Nanobody design against a nuclear transport factor 2 family protein

This site mixes methionines and aromatic rings with charged residues and glycine-containing loops. A binder must cover the nonpolar side chains without leaving nearby polar groups short of partners. The target is a nuclear transport factor 2 family protein from Sphingobacteriales, possibly just one domain of it. Every structure and outcome here is a prediction, with no measured affinity behind it.

Target sequence: MKINNLIIITMAAALSACIKTDNRGAANTAAAKSMFEAFNRHDWKAMANHYADTASFLDPSFGPQYVKKTRAETAEKYTAMQQMFADIKDDIDAIHASGDVVVVEFTSSGTPQGGQKWHLPICSVLTFNKDGKIIKDATYYDNE

Starting nanobody: EVQLVESGGGLVQAGGSLRLSCVASGIKDYIAGMAWYRQPPGNERDWVATIFMPIKLYADSVKGRFTVSRDNAKNTLYLQMNSLEPEDTATYYCWDGRSKIWGQGTLVTVSS

Predicted structure:
């Protein structure tokens, strides 16, 4: 009887800590999903609005350092991408959250005019501020 | 105003190599994708290769033989063409995805 009560108390405390740890994770996951939905509608203003006014970006094509970009610059990039690939789409394969960080594994796809549809597996590590905006976006893919 | 100027075309024997260049001017911040197309004599313009930041894409007929690359500092798009075949004879055009401007073309002739 006493051992069972101690086990129950320990289990309840662990569950409470787990729930408390996931509070921002659930909100940040929902924000990331909403951003990908805006991406797939090609609503670049709505997609860029998920970022803070200025965010830090890591991308293999920019070299080994983060670069700062505004919401307007982010929207411009994807406007240009749509001009190359009118059917550009990012399909989430898996999404993981821990605290202020959301990791999204997704497959990007598009079709060049007169060409074949391409598929690119991508992993993005998104860091959120307390207002639920992305302040860091580190994106990883095969650059060769 | 965006302008694209191709160069590097010429006459080459089958099995040979050429490197095409496309110099882009009038671009302040080059974030748009670019592509190579070709028009064989008497035929429609065909897609050859696209580069949009890390993505490099090729038509099946040129995979393993052609390589697209970009020098952002010079605003220059390159097409390295190796193991050329007579079927590669065409006028090669550079295309900018943001402005939708075409270059004037550069003629490549591959003789057997």
């Amino acid at each position: 009887m006493k051992i069972n009560n101690l086990i129950i108390i320990t289990m309840a405390a662990a569950l409470s800590a787990c729930i408390k740890t996931d509070n921002r994770g659930a909100a940040n996951t929902a924000a990331a999903k909403s951003m990908f939905e805006a991406f797939n509608r090609h609503d670049w203003k709505a997609m860029a609005n998920h970022y803070a006014d200025t965010a830090s970006f890591l991308d293999p094509s920019f070299g080994p350092q983060y670069v700062k970009k505004t919401r307007a610059e982010t929207a411009e990039k994807y406007t240009a991408m749509q001009q190359m690939f009118a059917d550009i789409k990012d399909d989430i394969d898996a999404i993981h959250a821990s605290g202020d960080v959301v990791v999204v594994e997704f497959t990007s796809s598009g079709t060049p005019q007169g060409g074949q549809k391409w598929h690119l597996p991508i992993c993005s590590v998104l860091t959120f501020n307390k207002d639920g905006k992305i302040i860091k976006d580190a994106t990883y893919y095969d650059n060769e | 105003e965006v302008q694209l100027v191709e160069s590097g075309g010429g006459l080459v024997q089958a099995g040979g190599s050429l490197r095409l260049s496309c110099v882009a001017s009038g671009i302040k911040d080059y974030i748009a994708g670019m592509a190579w197309y070709r028009q064989p004599p008497g035929n429609e313009r065909d897609w050859v290769a696209t580069i949009f930041m890390p993505i490099k894409l090729y038509a099946d007929s040129v995979k393993g033989r052609f390589t697209v690359s970009r020098d952002n500092a010079k605003n220059t798009l390159y097409l390295q063409m190796n193991s050329l075949e007579p079927e590669d004879t065409a006028t090669y055009y550079c295309w900018d995805g943001r402005s939708k401007i075409w270059g004037q073309g550069t003629l490549v002739t591959v003789s057997s």

Numbering runs sequentially along each chain and follows no antibody scheme. Initially, the binder's CDR2 lies against target M81, M84, F85, W118 and L120. Its framework meets the target loop from P112 to Q116, and its CDR3 reaches E76, Q83 and M84. Each mutant is built on the current lead and compared with it, beginning with this nanobody.

1. The change is G to P at position 33, in CDR1, where glycine only grazes target M84. It is predicted to impair binding, and the starting design stays. The model cannot place this mutant reliably, so there are no contacts to explain the result.

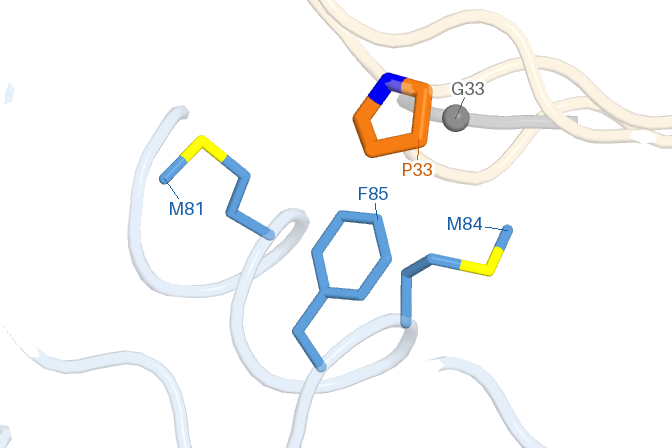
G to P at binder position 33 near target M81, M84 and F85, with the old side chain gray, the new one orange and target residues blue. Each close-up shows one of several predicted models, with close polar atoms joined by dashes; only those that persist from model to model count as bonds in the text.

2. This mutant combines P to R at position 54, in CDR2, with G to A at position 97, in CDR3. The proline rests on target Y141 and N143, while the glycine skims Q83 and M84. Predicted affinity rises, and both changes enter the current lead. Binder R54 lies along target S61, F62 and G63, with backbone hydrogen bonds to S61 and N143, and A97 sits against Q83 and M84. Replacing proline frees a backbone NH, and alanine adds a small nonpolar surface. Either could help, but their effects are not separated.

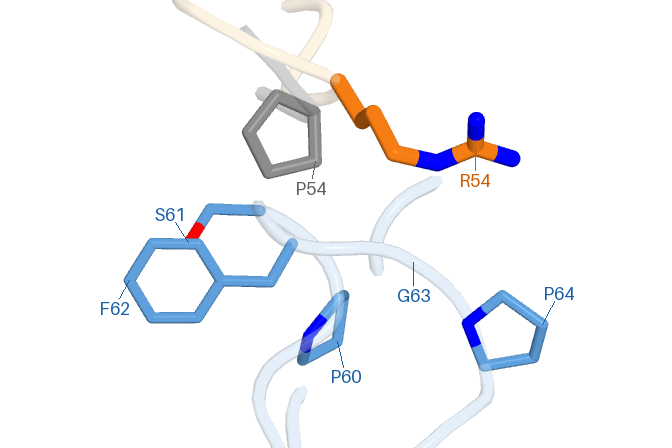
P to R at position 54 beside target P60 through P64, with the old binder overlaid on the new pose.

3. Here the changes are I to Y at position 31, in CDR1, and A to H at position 97. The isoleucine brushes target E76 and A80, and the alanine contacts Q83 and M84. Predicted binding is essentially unchanged, so neither is kept. Binder Y31 reaches E76, and H97 hydrogen-bonds to the Q83 backbone while retaining M84. However, binder K100 loses its own bond to that backbone and R54 leaves F62, so gains and losses may cancel.

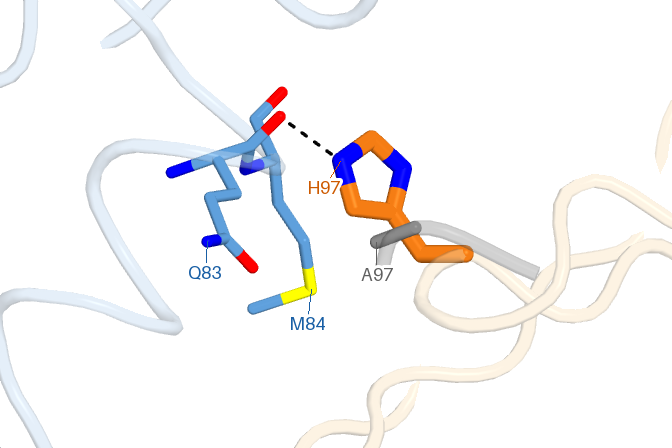
A to H at position 97, with target Q83 and M84.

4. G to R at position 33 comes with R to K at position 54. The glycine lightly touches target M84, and the arginine holds the S61 to G63 stretch and N143. The modelled interaction gets much weaker, and the current lead stands. No dependable binding arrangement emerges. A long, charged residue may fit poorly beside M84, or lysine may be an inadequate substitute for arginine.

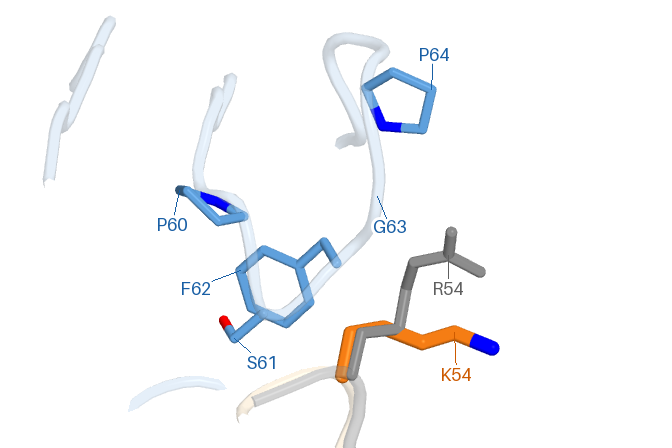
R to K at position 54 near target P60 through P64, with the mutant overlaid on the earlier design's pose.

5. The changes are G to D at position 33 and W to Y at position 95, in CDR3. The tryptophan lies against target M84, which the glycine just reaches. The pair is computed to be strongly unfavorable and is dropped. The mutant's position on the target is uncertain. Adding a carboxylate and shrinking a ring could both compromise the nonpolar cover over M84.

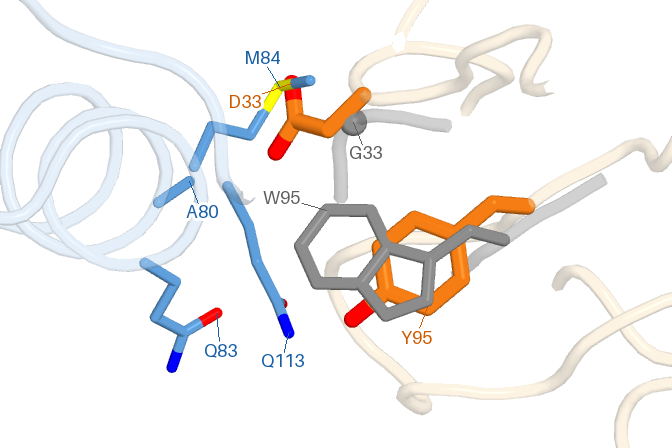
G to D at position 33 and W to Y at position 95, with target A80, Q83, M84 and Q113.

6. Within CDR2, F to H at position 52 accompanies R to G at position 54. The phenylalanine covers target K77, A80 and M81, and the arginine engages S61, F62, G63 and N143. This mutant is a poorer predicted binder and is set aside. Its pose shifts: binder H52 meets M81, M84 and F85, while G54 only skirts Y141, D142 and N143. Binder I55 gains W118 and L120, which may be too little to offset the lost hold on the S61 loop.

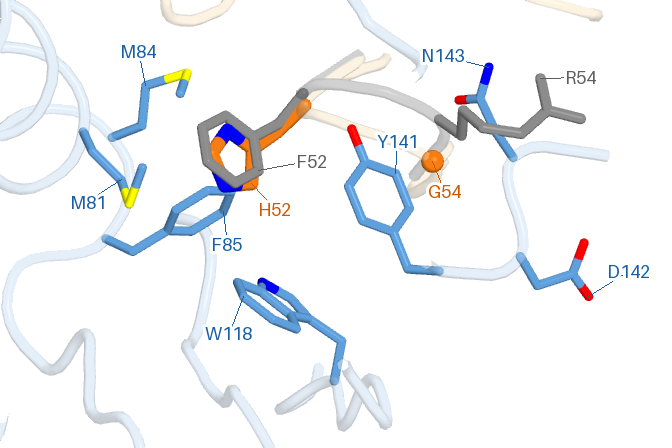
F to H at position 52 and R to G at position 54 among target M81, M84, F85, W118, Y141, D142 and N143, with the old binder overlaid on the new pose.

7. This mutant carries T to A at position 50, also in CDR2, and F to N at position 52. The threonine contacts target M84 and F85, next to the phenylalanine's patch of K77, A80 and M81. Predicted affinity falls sharply, and neither change is retained. The model finds no convincing pose. Both replacements are smaller and asparagine is polar, so reduced nonpolar packing is a plausible cause.

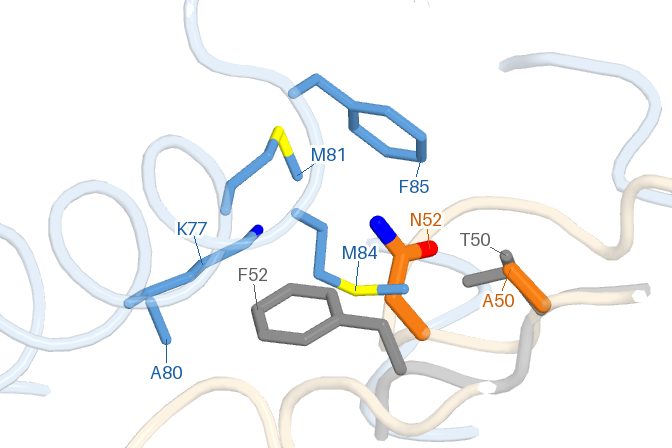
T to A at position 50 and F to N at position 52, with target K77, A80, M81, M84 and F85.

8. M to D at position 53, in CDR2, is paired with A to W at position 97. The methionine spans target S61, F62 and K77, while the alanine adjoins Q83 and M84. The combination is predicted to impair binding severely and is discarded. With no reliable pose, the cause is open: aspartate may poorly replace methionine's long nonpolar chain, or tryptophan may be too bulky.

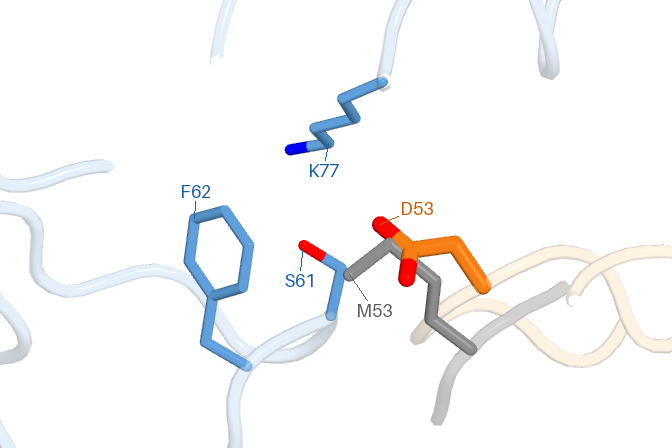
M to D at position 53 near target S61, F62 and K77, with the mutant overlaid on the earlier design's pose.

9. The changes are G to E at position 33, which skims target M84, and R to K at position 54, which engages S61 to G63 and N143. The modelled interaction gets weaker, leaving the current lead in place. Binder E33 does reach A80 and M84, but K54 makes only glancing contacts and lacks the arginine's backbone hydrogen bonds. Binder Y37 also loses its bond to Q113. Positive charge alone seems insufficient at 54, though the glutamate may share responsibility.

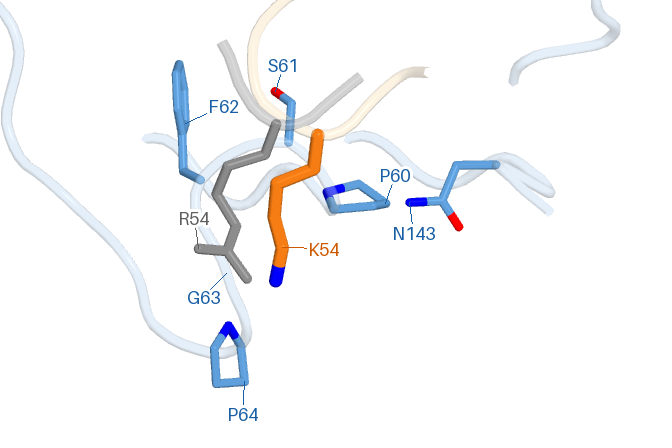
R to K at position 54, with target P60 through P64 and N143.

10. F to Q at position 52 joins A to F at position 97. The original residues cover target K77, A80 and M81, and Q83 and M84, respectively. This pair is computed to be unfavorable and is not kept. Each new side chain packs only against M84, while binder M53 loses K77 and R54 loses F62. The reduced coverage of the target helix probably contributes.

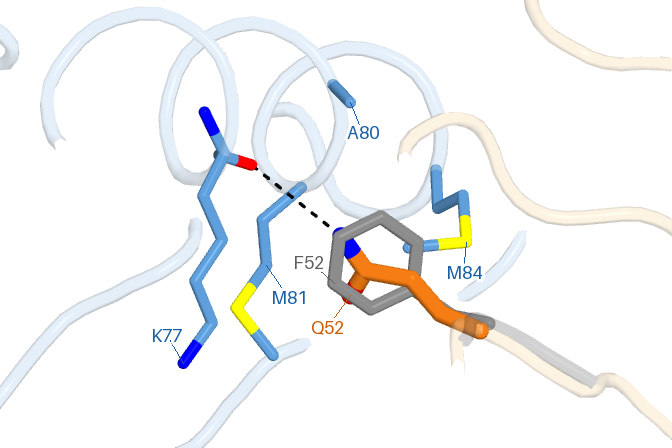
F to Q at position 52, with target K77, A80, M81 and M84.

11. The single change is L to I at position 57, in CDR2, where leucine sits against target F85 and W118. The mutant is a better predicted binder and becomes the current lead. Isoleucine touches the same two rings, so the contacts do not explain the gain. Its branching closer to the backbone may improve the fit or steady the local conformation.

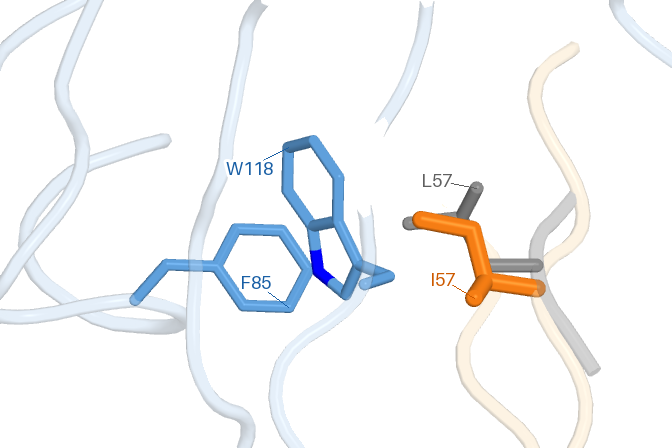
L to I at position 57, with target F85 and W118.

12. I to L at position 31 is combined with M to E at position 53. The isoleucine now has no consistent target partner, whereas the methionine touches S61, F62 and K77. Predicted affinity falls, and both changes are dropped. Binder L31 likewise finds no steady partner, and E53 keeps only S61, forming no salt bridge with K77. The lost methionine packing is the likelier cause, although it is not tested alone.

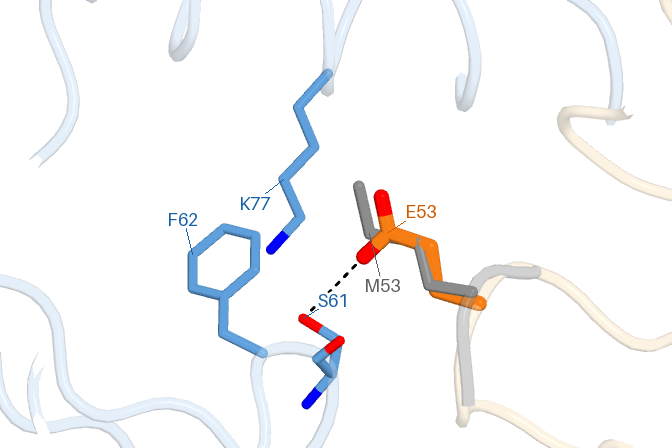
M to E at position 53, with target S61, F62 and K77.

13. This mutant has G to P at position 33 and I to F at position 55, in CDR2. The glycine grazes target M84, and the isoleucine contacts S61 and Y141. The modelled interaction gets much stronger, and the current lead takes both changes. Binder F55 adds M81 and L120 to the isoleucine's partners, P33 settles on A80 and M84, and binder A35 and Y37 also close on M84. Fuller nonpolar packing is a likely reason. Proline alone was unfavorable in mutant 1, so its effect may depend on the surrounding changes, or phenylalanine may supply the gain.

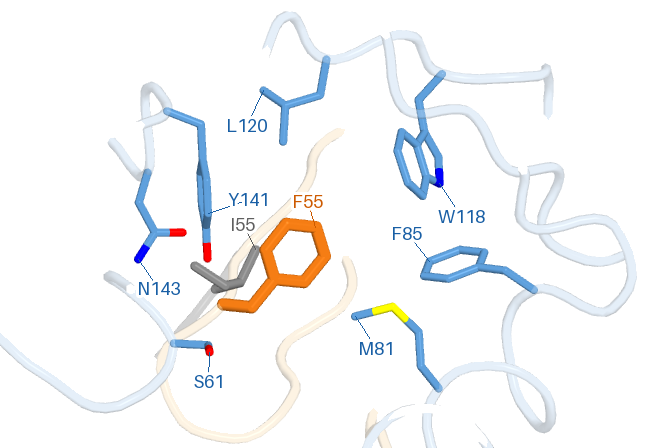
I to F at position 55, with target S61, M81, F85, W118, L120, Y141 and N143.

14. The changes are M to L at position 34, in CDR1, and M to E at position 53. The first methionine has no steady target contact, and the second lies against F62 and K77. The result is a poorer predicted binder, so the current lead holds. Binder L34 just reaches M84, E53 retains only F62, and Y37 and F55 lose M84 and S61, respectively. Glutamate again gives up K77, suggesting that packing matters more here than opposite charge.

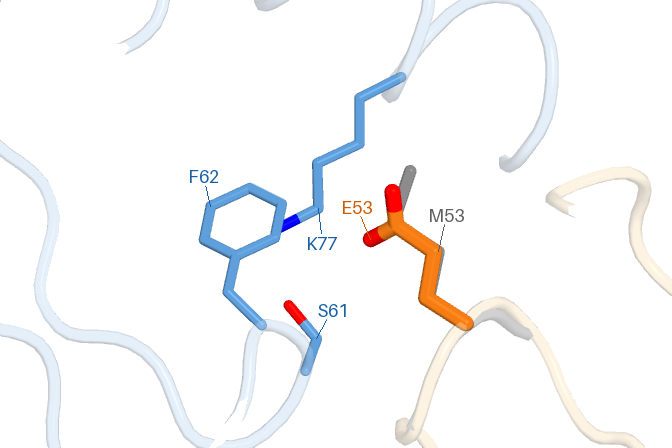
M to E at position 53, shown against target S61, F62 and K77.

15. F to M at position 52 replaces the ring that covers target K77, A80 and M81. Predicted affinity stays about level, and phenylalanine is retained. Methionine keeps all three contacts, suggesting that a sizable nonpolar side chain suffices without being aromatic. Binder D29 also comes near target E76, a potentially repulsive pairing.

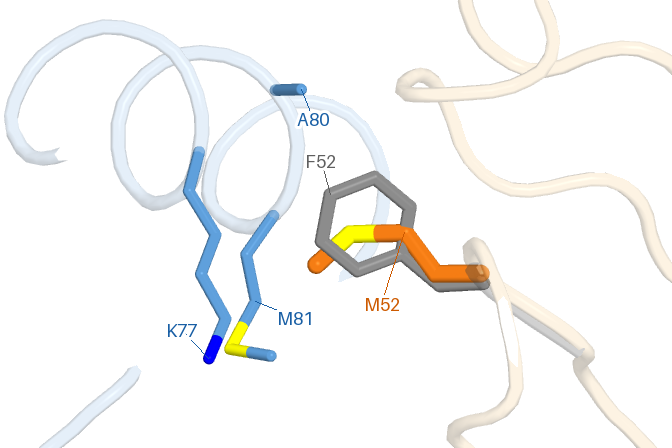
F to M at position 52, with target K77, A80 and M81.

The best design overall is mutant 13, which carries P33, R54, F55, I57 and A97. It is a far better predicted binder than the start, and its interface is modelled with confidence.

Final nanobody: EVQLVESGGGLVQAGGSLRLSCVASGIKDYIAPMAWYRQPPGNERDWVATIFMRFKIYADSVKGRFTVSRDNAKNTLYLQMNSLEPEDTATYYCWDARSKIWGQGTLVTVSS

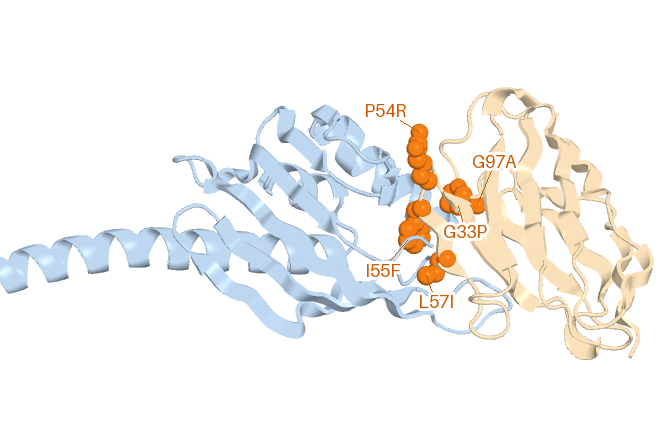
The final complex, with the target pale blue, the binder pale orange and side chains that differ from the start as orange spheres.

The predictions favor close nonpolar coverage of target M81, M84 and F85. Binder P33, A35, Y37, T50 and W95 surround M84, with a small alanine at 97 beside Q83. Position 52 suits phenylalanine or methionine, and 53 suits methionine against target F62 and K77. Phenylalanine at 55 bridges M81, L120 and Y141, while isoleucine is preferred to leucine at 57, against F85 and W118. Around this patch, the favored design makes hydrogen bonds involving backbone atoms: binder R54 to target S61 and N143, K56 to N143, Y37 to Q113, and W47 to G114.

The predictions discourage charged residues at binder position 33, polar ones at 52, acidic ones at 53, lysine or glycine at 54, and tryptophan or phenylalanine at 97. Each of these appeared only alongside another change, so they are cautions rather than isolated effects.